How can a small helical protein grip a surface where greasy side chains lie among charged ones and stretches of open loop? That is the problem posed by this site on a DNA-binding ferritin-like protein from Hyphomicrobiales.

Target sequence: MAKTALAAQPANENPNTGLNQKSRSKLAEDLGKVLGDTYTLLVKTHVYHWNVVGPVFLPLHELTEQHYKNLFQAADDIAERIRALGYPTPLSFEKLESMTQLNEETSKRSAQEMVKHLIADHEEMARRIRSITASAAEDEDFVTHDLLNGRLAFHEKAIWMLGAIVA

Starting minibinder: MFRILRNQLDSDEDFDDLVRRLEAAFERLLAEAGGDPLSQFRALHQAMWIGLEDLERIRRRRRRRRRS

This is the structural model for those sequences.
Amino acid sequence: MAKTALAAQPANENPNTGLNQKSRSKLAEDLGKVLGDTYTLLVKTHVYHWNVVGPVFLPLHELTEQHYKNLFQAADDIAERIRALGYPTPLSFEKLESMTQLNEETSKRSAQEMVKHLIADHEEMARRIRSITASAAEDEDFVTHDLLNGRLAFHEKAIWMLGAIVA
Amino acid sequence: MFRILRNQLDSDEDFDDLVRRLEAAFERLLAEAGGDPLSQFRALHQAMWIGLEDLERIRRRRRRRRRS
């Protein structure tokens, strides 16, 4: 397990944007957790995109493609926000892996099992993002709040769309 | 995520090959990145994209040989 954290990076910046250092540090740490989860879900969704077979192949293949492309861009957006708060981004695959809290189980092969696992991951991320979004609003970090609301909307829509395909 | 990737491959040897390819892609992209952490993250991020493509090539090659 990687042992380095964002706090172990070289000297941090101190942007004077009206957010104090304590708030920026906490939000950057929380965004790091979202980044790790986003990265894990990106990989999982991409793998399932290639593995899906059966009667719902085409809609699921196309939907998971839309999802992993969204997640790929989201990882970049989240990393950019961490930098804007004055903190370094993760610089190794081990660091990214250490930051996820998602279940990495992928041994199941049926389309229904793949969808069930993806939905569970989106649900877990939605719960965590909702909590962090509330904290961002409390600290008046409206930019992080807006970013995470967009992520929350994406995850909740994904849950609905995935569920509808295998209903 | 490394567990996810390992589960897609039949052997530790194929997984080790994938990891070497990922790290080589990152090293190559990092050599061209600027010194700031965001540019370096983007090199890591692009290396993962390349690695996911390499994973699929390895999987297709193994499936064709097995013909299950």

Every structure and outcome here comes from computer prediction, with nothing measured in an assay. Each mutant is made from the best design so far, the incumbent, and its replacements carry forward only if it outranks that design. Residues belong to the binder unless marked as the target's.

## Mutant 1

Is Trp49→Ser with Arg62→Ala neutral for binding?

Result: No, it is predicted to be beneficial, and this becomes the incumbent. On helix 3, Trp49 lies against target His46, Tyr68 and Phe72, while serine keeps only Phe72. Position 62 has no lasting contact either way, so the contacts leave the gain unexplained.

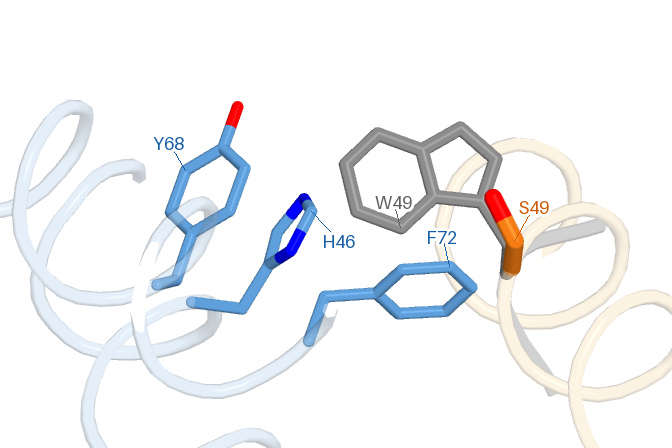
Trp49→Ser, with the old side chain gray, the new one orange, and target His46, Tyr68 and Phe72 blue. Here and below, any dashes link polar atoms that lie close in one sampled model; the text follows the consensus of the predictions, so the two can differ.

## Mutant 2

Do Phe26→Leu, Pro37→Phe and Arg42→Tyr improve affinity?

Result: No, predicted affinity drops sharply. Tyr42 offers a hydrogen bond where arginine forms salt bridges to target Asp76 and Glu80. Phe37 reaches more loop surface but loses the backbone hydrogen bond to target Thr89, while position 26 stays marginal. The lost polar links may outweigh the added packing.

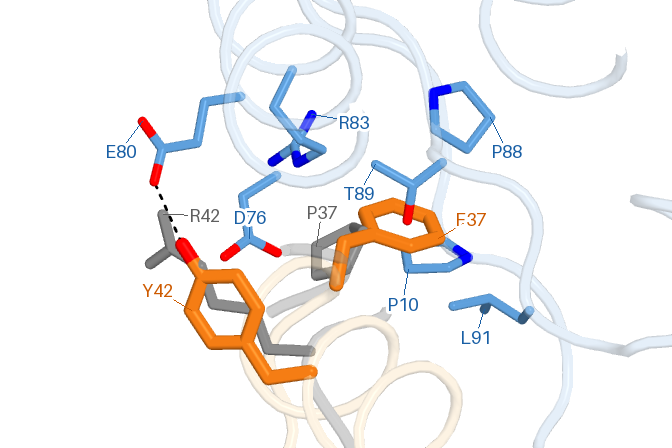
Pro37→Phe and Arg42→Tyr near target Asp76, Glu80 and Thr89.

## Mutant 3

What do Met1→Phe and Phe26→Tyr do to the strength of the complex?

Result: They strengthen it in the model, and both carry forward. Phe1 stays against target Tyr39 and Val43, trades target Phe93 for Leu96, and adds a backbone hydrogen bond to target Glu97. On helix 2, Tyr26 turns a glancing touch into packing and a hydrogen bond to the target's Leu91 backbone. Either replacement could be responsible.

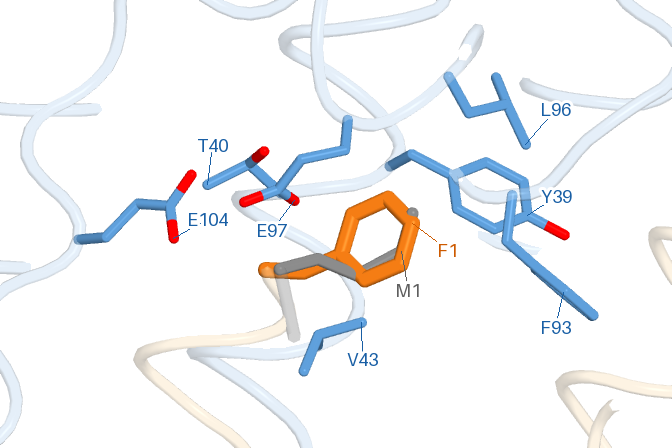
Met1→Phe among target Tyr39, Val43, Leu96 and Glu97.

## Mutant 4

Is binding indifferent to Arg3→Lys with Phe41→Gln?

Result: No, the pair is predicted to be very detrimental. Phe41 nestles among target Leu35, Ala75, Ala79, Thr89, Pro90 and Leu96, of which glutamine retains only Ala79 and Thr89. An amide probably fills this largely nonpolar pocket poorly, and Lys3 settling against target Glu104 does not compensate.

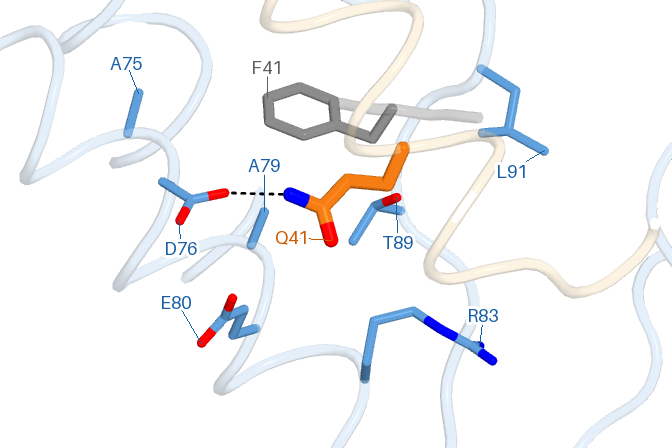
Phe41→Gln beside target Ala75, Ala79 and Thr89.

## Mutant 5

Can you tell whether Phe1→Tyr, Pro37→Leu and Leu44→Gln improve affinity?

Result: Predicted affinity falls steeply, and the mutant cannot be placed reliably. In the incumbent, Leu44 rests on target Leu91, Ser92, Phe93 and Leu96. Putting polar glutamine on that oily patch is a plausible cause, though the other replacements may contribute.

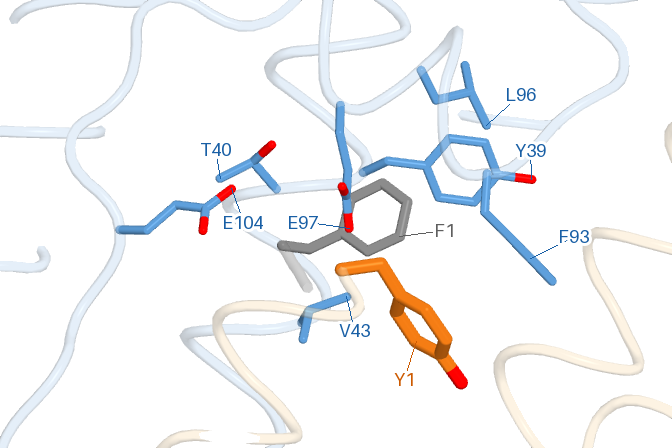
Phe1→Tyr near target Tyr39, Val43 and Glu97.

## Mutant 6

How do Ile4→Tyr and Leu38→Trp affect the complex's strength?

Result: They greatly weaken it in the model, leaving no dependable binding arrangement. The incumbent's Ile4 fits among target Val43, Lys44, Glu104 and Thr106, and its Leu38 against target Ala79, Glu80 and Arg83. Either space may be too tight for a large ring.

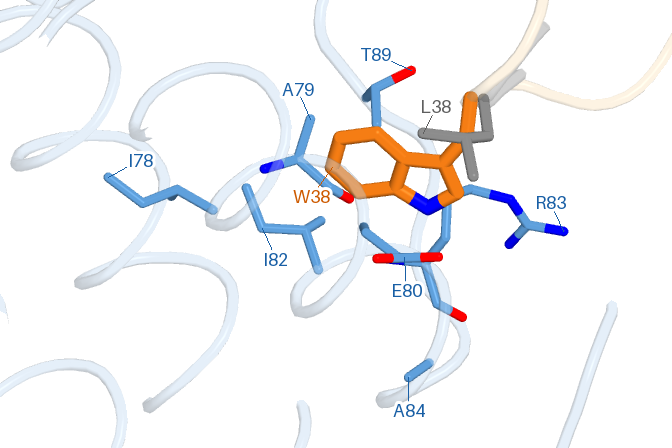
Leu38→Trp overlaid on the incumbent's pose, near target Ala79, Glu80 and Arg83.

## Mutant 7

Are Gln8→Val, Arg42→His and Met48→Leu neutral together?

Result: No, predicted binding is far worse. Val8 still touches target Val47 but loses the hydrogen bond to target Asn51. His42 reduces the salt bridges to a hydrogen bond with target Asp76. Leu48 adds target Val43, so extra packing again seems unable to repay lost polar contacts.

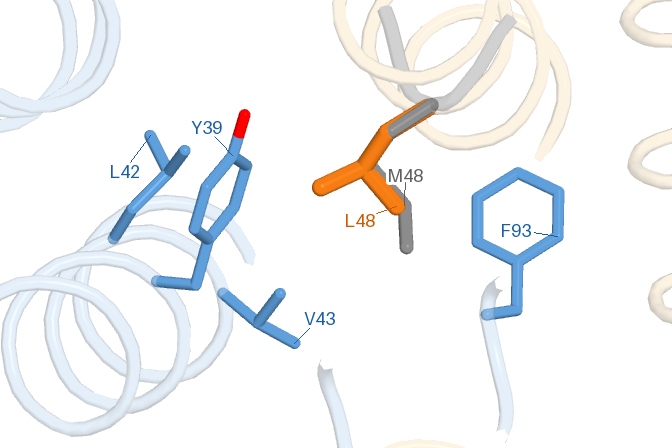
Met48→Leu beside target Tyr39, Val43 and Phe93.

## Mutant 8

Does affinity improve with Pro37→Tyr, Met48→Leu and Arg59→Leu?

Result: No, computed affinity drops. Tyr37 spreads across more of the target's loops, but Leu48 exchanges target Phe93 for Val43, and Leu59 gives up a hydrogen bond to target Asn51 to lean on target Trp50. Their separate effects cannot be untangled here.

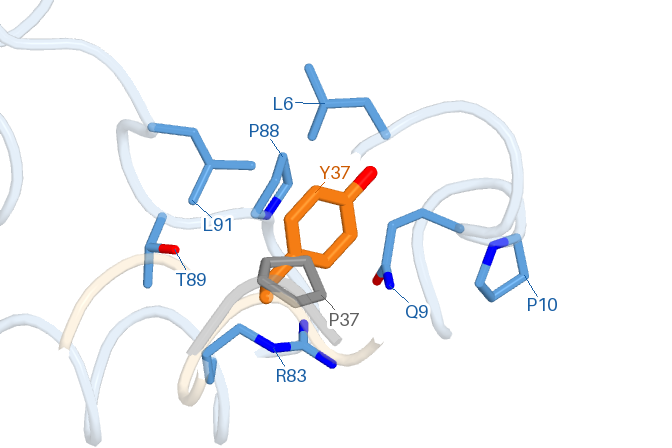
Pro37→Tyr among target Gln9, Arg83, Pro88 and Leu91.

## Mutant 9

What do Gln8→Glu and Leu52→Lys do to binding strength?

Result: They are predicted to weaken it severely, and no trustworthy placement emerges. In the incumbent, Gln8 meets target Val47 and Asn51, and Leu52 covers target His46. Both replacements bring charge to these contacts, where shedding water may be costly.

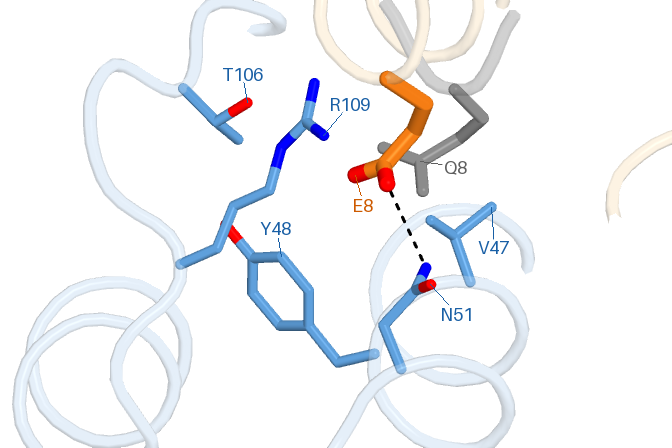
Gln8→Glu near target Val47 and Asn51.

## Mutant 10

Is Leu44→Met with His45→Val a neutral change?

Result: No, it is highly detrimental in the model. His45 hydrogen-bonds to target Tyr39 and the backbone of target Phe72. Valine touches both residues, but its hydrocarbon side chain can make neither bond. Met44 also loses target Leu91, so the cost may be shared.

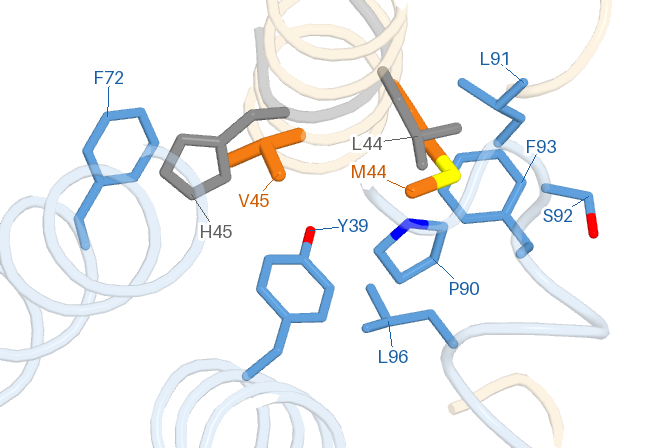
Leu44→Met and His45→Val beside target Tyr39, Phe72 and Leu91.

## Mutant 11

Would Leu5→Ile and Ser49→Trp raise affinity?

Result: No, predicted affinity is about steady, and the incumbent stays. Ile5 meets target Val43 just as leucine does, and the restored Trp49 adds target Tyr68 to Phe72. This cautions against crediting serine alone for the first mutant's gain.

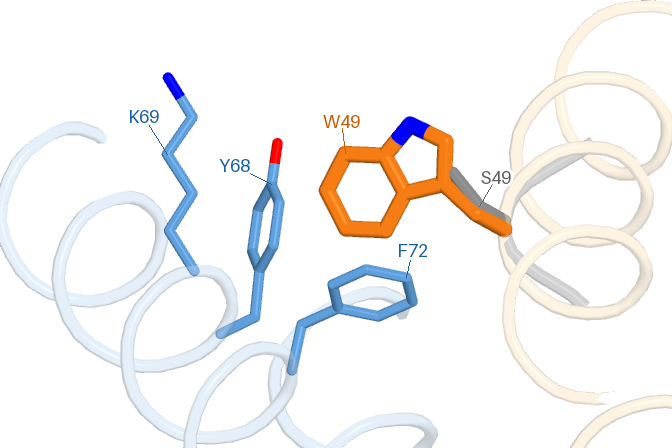
Ser49→Trp near target Tyr68, Lys69 and Phe72.

## Mutant 12

How does the complex fare with Phe41→Tyr and Arg42→Pro?

Result: It is predicted to be much weaker. Tyr41 gains hydrogen bonds to target Tyr39 and the target's Ala75 backbone, but Pro42 loses the salt bridges and finds no lasting partner. Lacking a backbone amide hydrogen, proline may also distort helix 3, consistent with contacts lost at Pro37 and Leu38.

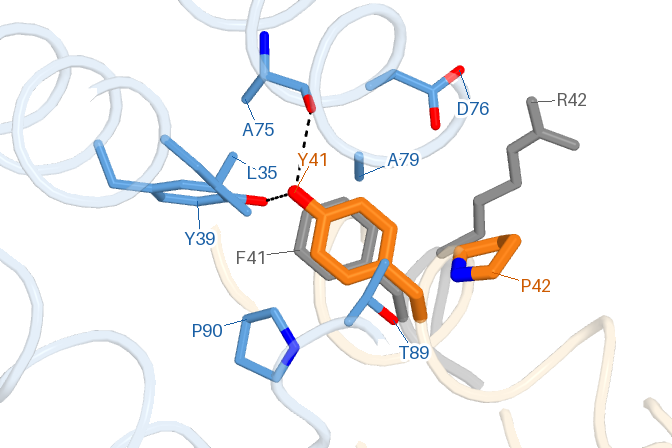
Phe41→Tyr and Arg42→Pro near target Tyr39, Ala75 and Asp76.

## Mutant 13

Do Ile4→Lys, Leu38→Pro and Leu44→Lys leave binding unchanged?

Result: No, predicted binding suffers greatly, and the binder's placement becomes uncertain. Lysines replace hydrocarbons that rest on target Val43 and Phe93, while proline removes the leucine facing target Ala79. Buried charge and lost packing are both plausible causes.

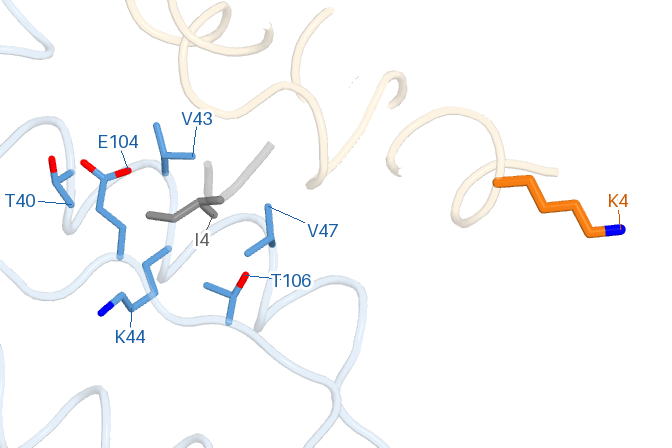
Ile4→Lys overlaid on the incumbent's pose, near target Val43, Lys44 and Glu104.

## Mutant 14

Can you say whether Pro37→Glu, Phe41→Tyr and Arg42→His improve affinity?

Result: Computed affinity holds roughly level, so none carries forward. His42 forfeits arginine's salt bridges but hydrogen-bonds to target Asp76. Glu37 forms a salt bridge with target Arg83 and hydrogen bonds with target Thr89, while Tyr41 again bonds to target Tyr39 and Ala75. Gains may offset losses, and Arg42 is evidently replaceable in this company.

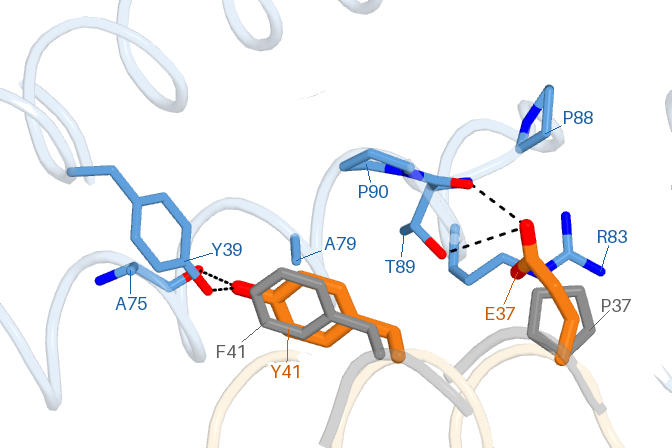
Phe41→Tyr and Pro37→Glu among target Tyr39, Arg83 and Thr89.

## Mutant 15

What do Phe41→Val and Leu52→Trp do to the complex?

Result: They weaken it markedly in the model, with no reliable structure to inspect. Valine may be too short for the pocket lined by target Leu35 and Ala75, and tryptophan may crowd target His46.

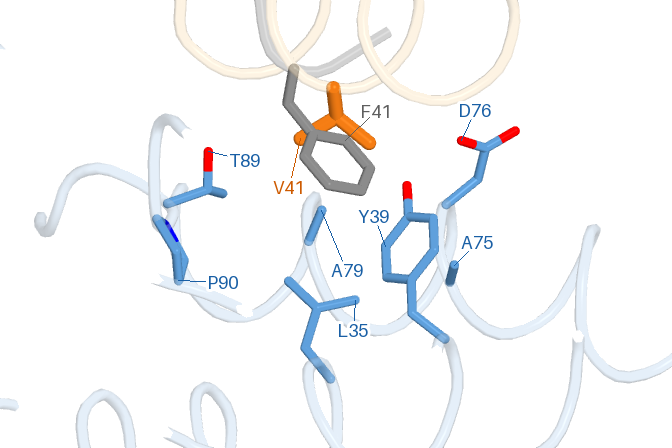
Phe41→Val near target Leu35, Ala75 and Ala79.

## Mutant 16

Is Leu44→Phe with Glu56→Arg neutral as far as binding goes?

Result: No, a large loss is predicted. Position 56 stays against target Trp50 despite its reversed charge. Phe44 gains target Tyr39 but leaves target Leu91, while Tyr26 and Phe41 also lose some packing on that loop. The ring may disturb the fit, although the charge reversal could matter too.

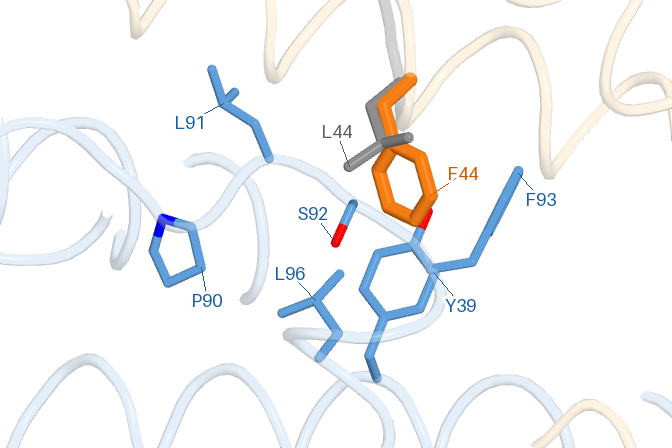
Leu44→Phe among target Tyr39, Leu91 and Phe93.

## Mutant 17

Do Leu18→Tyr, Glu23→Asn and Pro37→Tyr improve affinity?

Result: Yes, predicted affinity improves, and this becomes the incumbent. Tyr37 keeps proline's contact with target Arg83 and its backbone hydrogen bond to target Thr89, and adds target Pro10, Pro88 and Leu91. Aromatic rings pack well on prolines, which may explain the gain. Positions 18 and 23 make no lasting target contact but could act through helix 2.

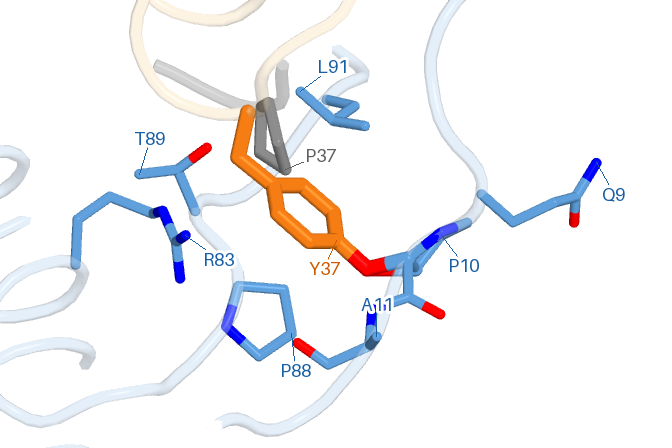
Pro37→Tyr among target Pro10, Arg83, Pro88 and Leu91.

## Mutant 18

How do Tyr37→Phe and Leu44→Asn alter binding strength?

Result: They are predicted to lower it greatly. Phe37 keeps most of tyrosine's contacts, exchanging target Arg83 for Ala11. Asn44 packs only against target Phe93 and hydrogen-bonds to the target's Leu91 backbone, as Tyr26 loses its own bond there. The small amide may both underfill the patch and displace a neighbour.

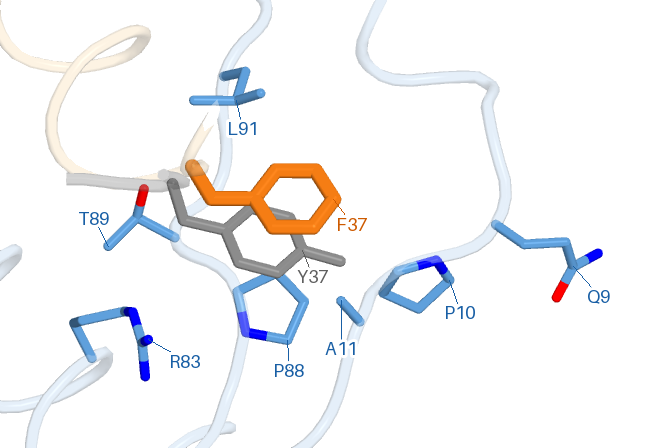
Tyr37→Phe near target Pro10, Ala11, Arg83 and Pro88.

## Mutant 19

Are Arg3→Leu and Phe41→Leu neutral for binding?

Result: No, they are strongly detrimental in the model. Position 3 only grazes the target either way. Leu41 picks up target Leu91 but loses target Leu35 and Ala75, suggesting that this pocket needs the reach of a ring as well as a greasy surface.

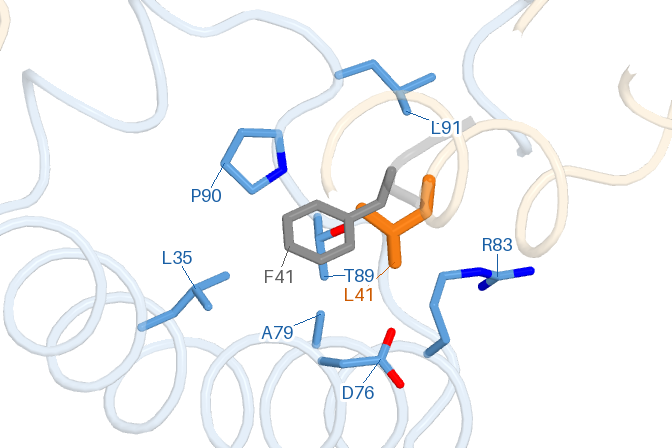
Phe41→Leu beside target Leu35, Ala79, Thr89 and Leu91.

## What this target wants

The best design is mutant 17, predicted to bind far better than the start. It carries Met1→Phe, Leu18→Tyr, Glu23→Asn, Phe26→Tyr, Pro37→Tyr, Trp49→Ser and Arg62→Ala.

Final sequence: FFRILRNQLDSDEDFDDYVRRLNAAYERLLAEAGGDYLSQFRALHQAMSIGLEDLERIRRRARRRRRS

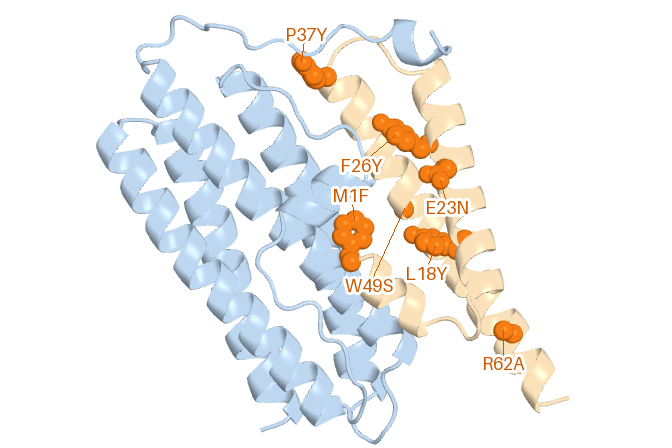
The final complex, with the target pale blue, the binder pale orange and side chains that differ from the start as orange spheres.

The predictions favor an interface centred on helix 3, although grouped replacements make each preference an inference. Position 41 suits an aromatic ring reaching toward target Ala75, and position 44 suits leucine against target Leu91 and Phe93. His45 supplies hydrogen bonds, while Arg42 pairs with target Asp76 and Glu80 and is best kept unless new polar contacts compensate. Tyrosine at 37 can cover the target's loop prolines, though a ring there does not guarantee a gain.

Around this core, the predictions favor Phe1 and Ile4 against target Val43, Tyr26 bonded to the target's Leu91 backbone, Gln8 and Arg59 bonded to target Asn51, and leucines at 38 and 52. They disfavor smaller side chains at 41, polar or aromatic ones at 44, proline at 38 or 42, and added charge or bulk where hydrocarbon side chains already fit.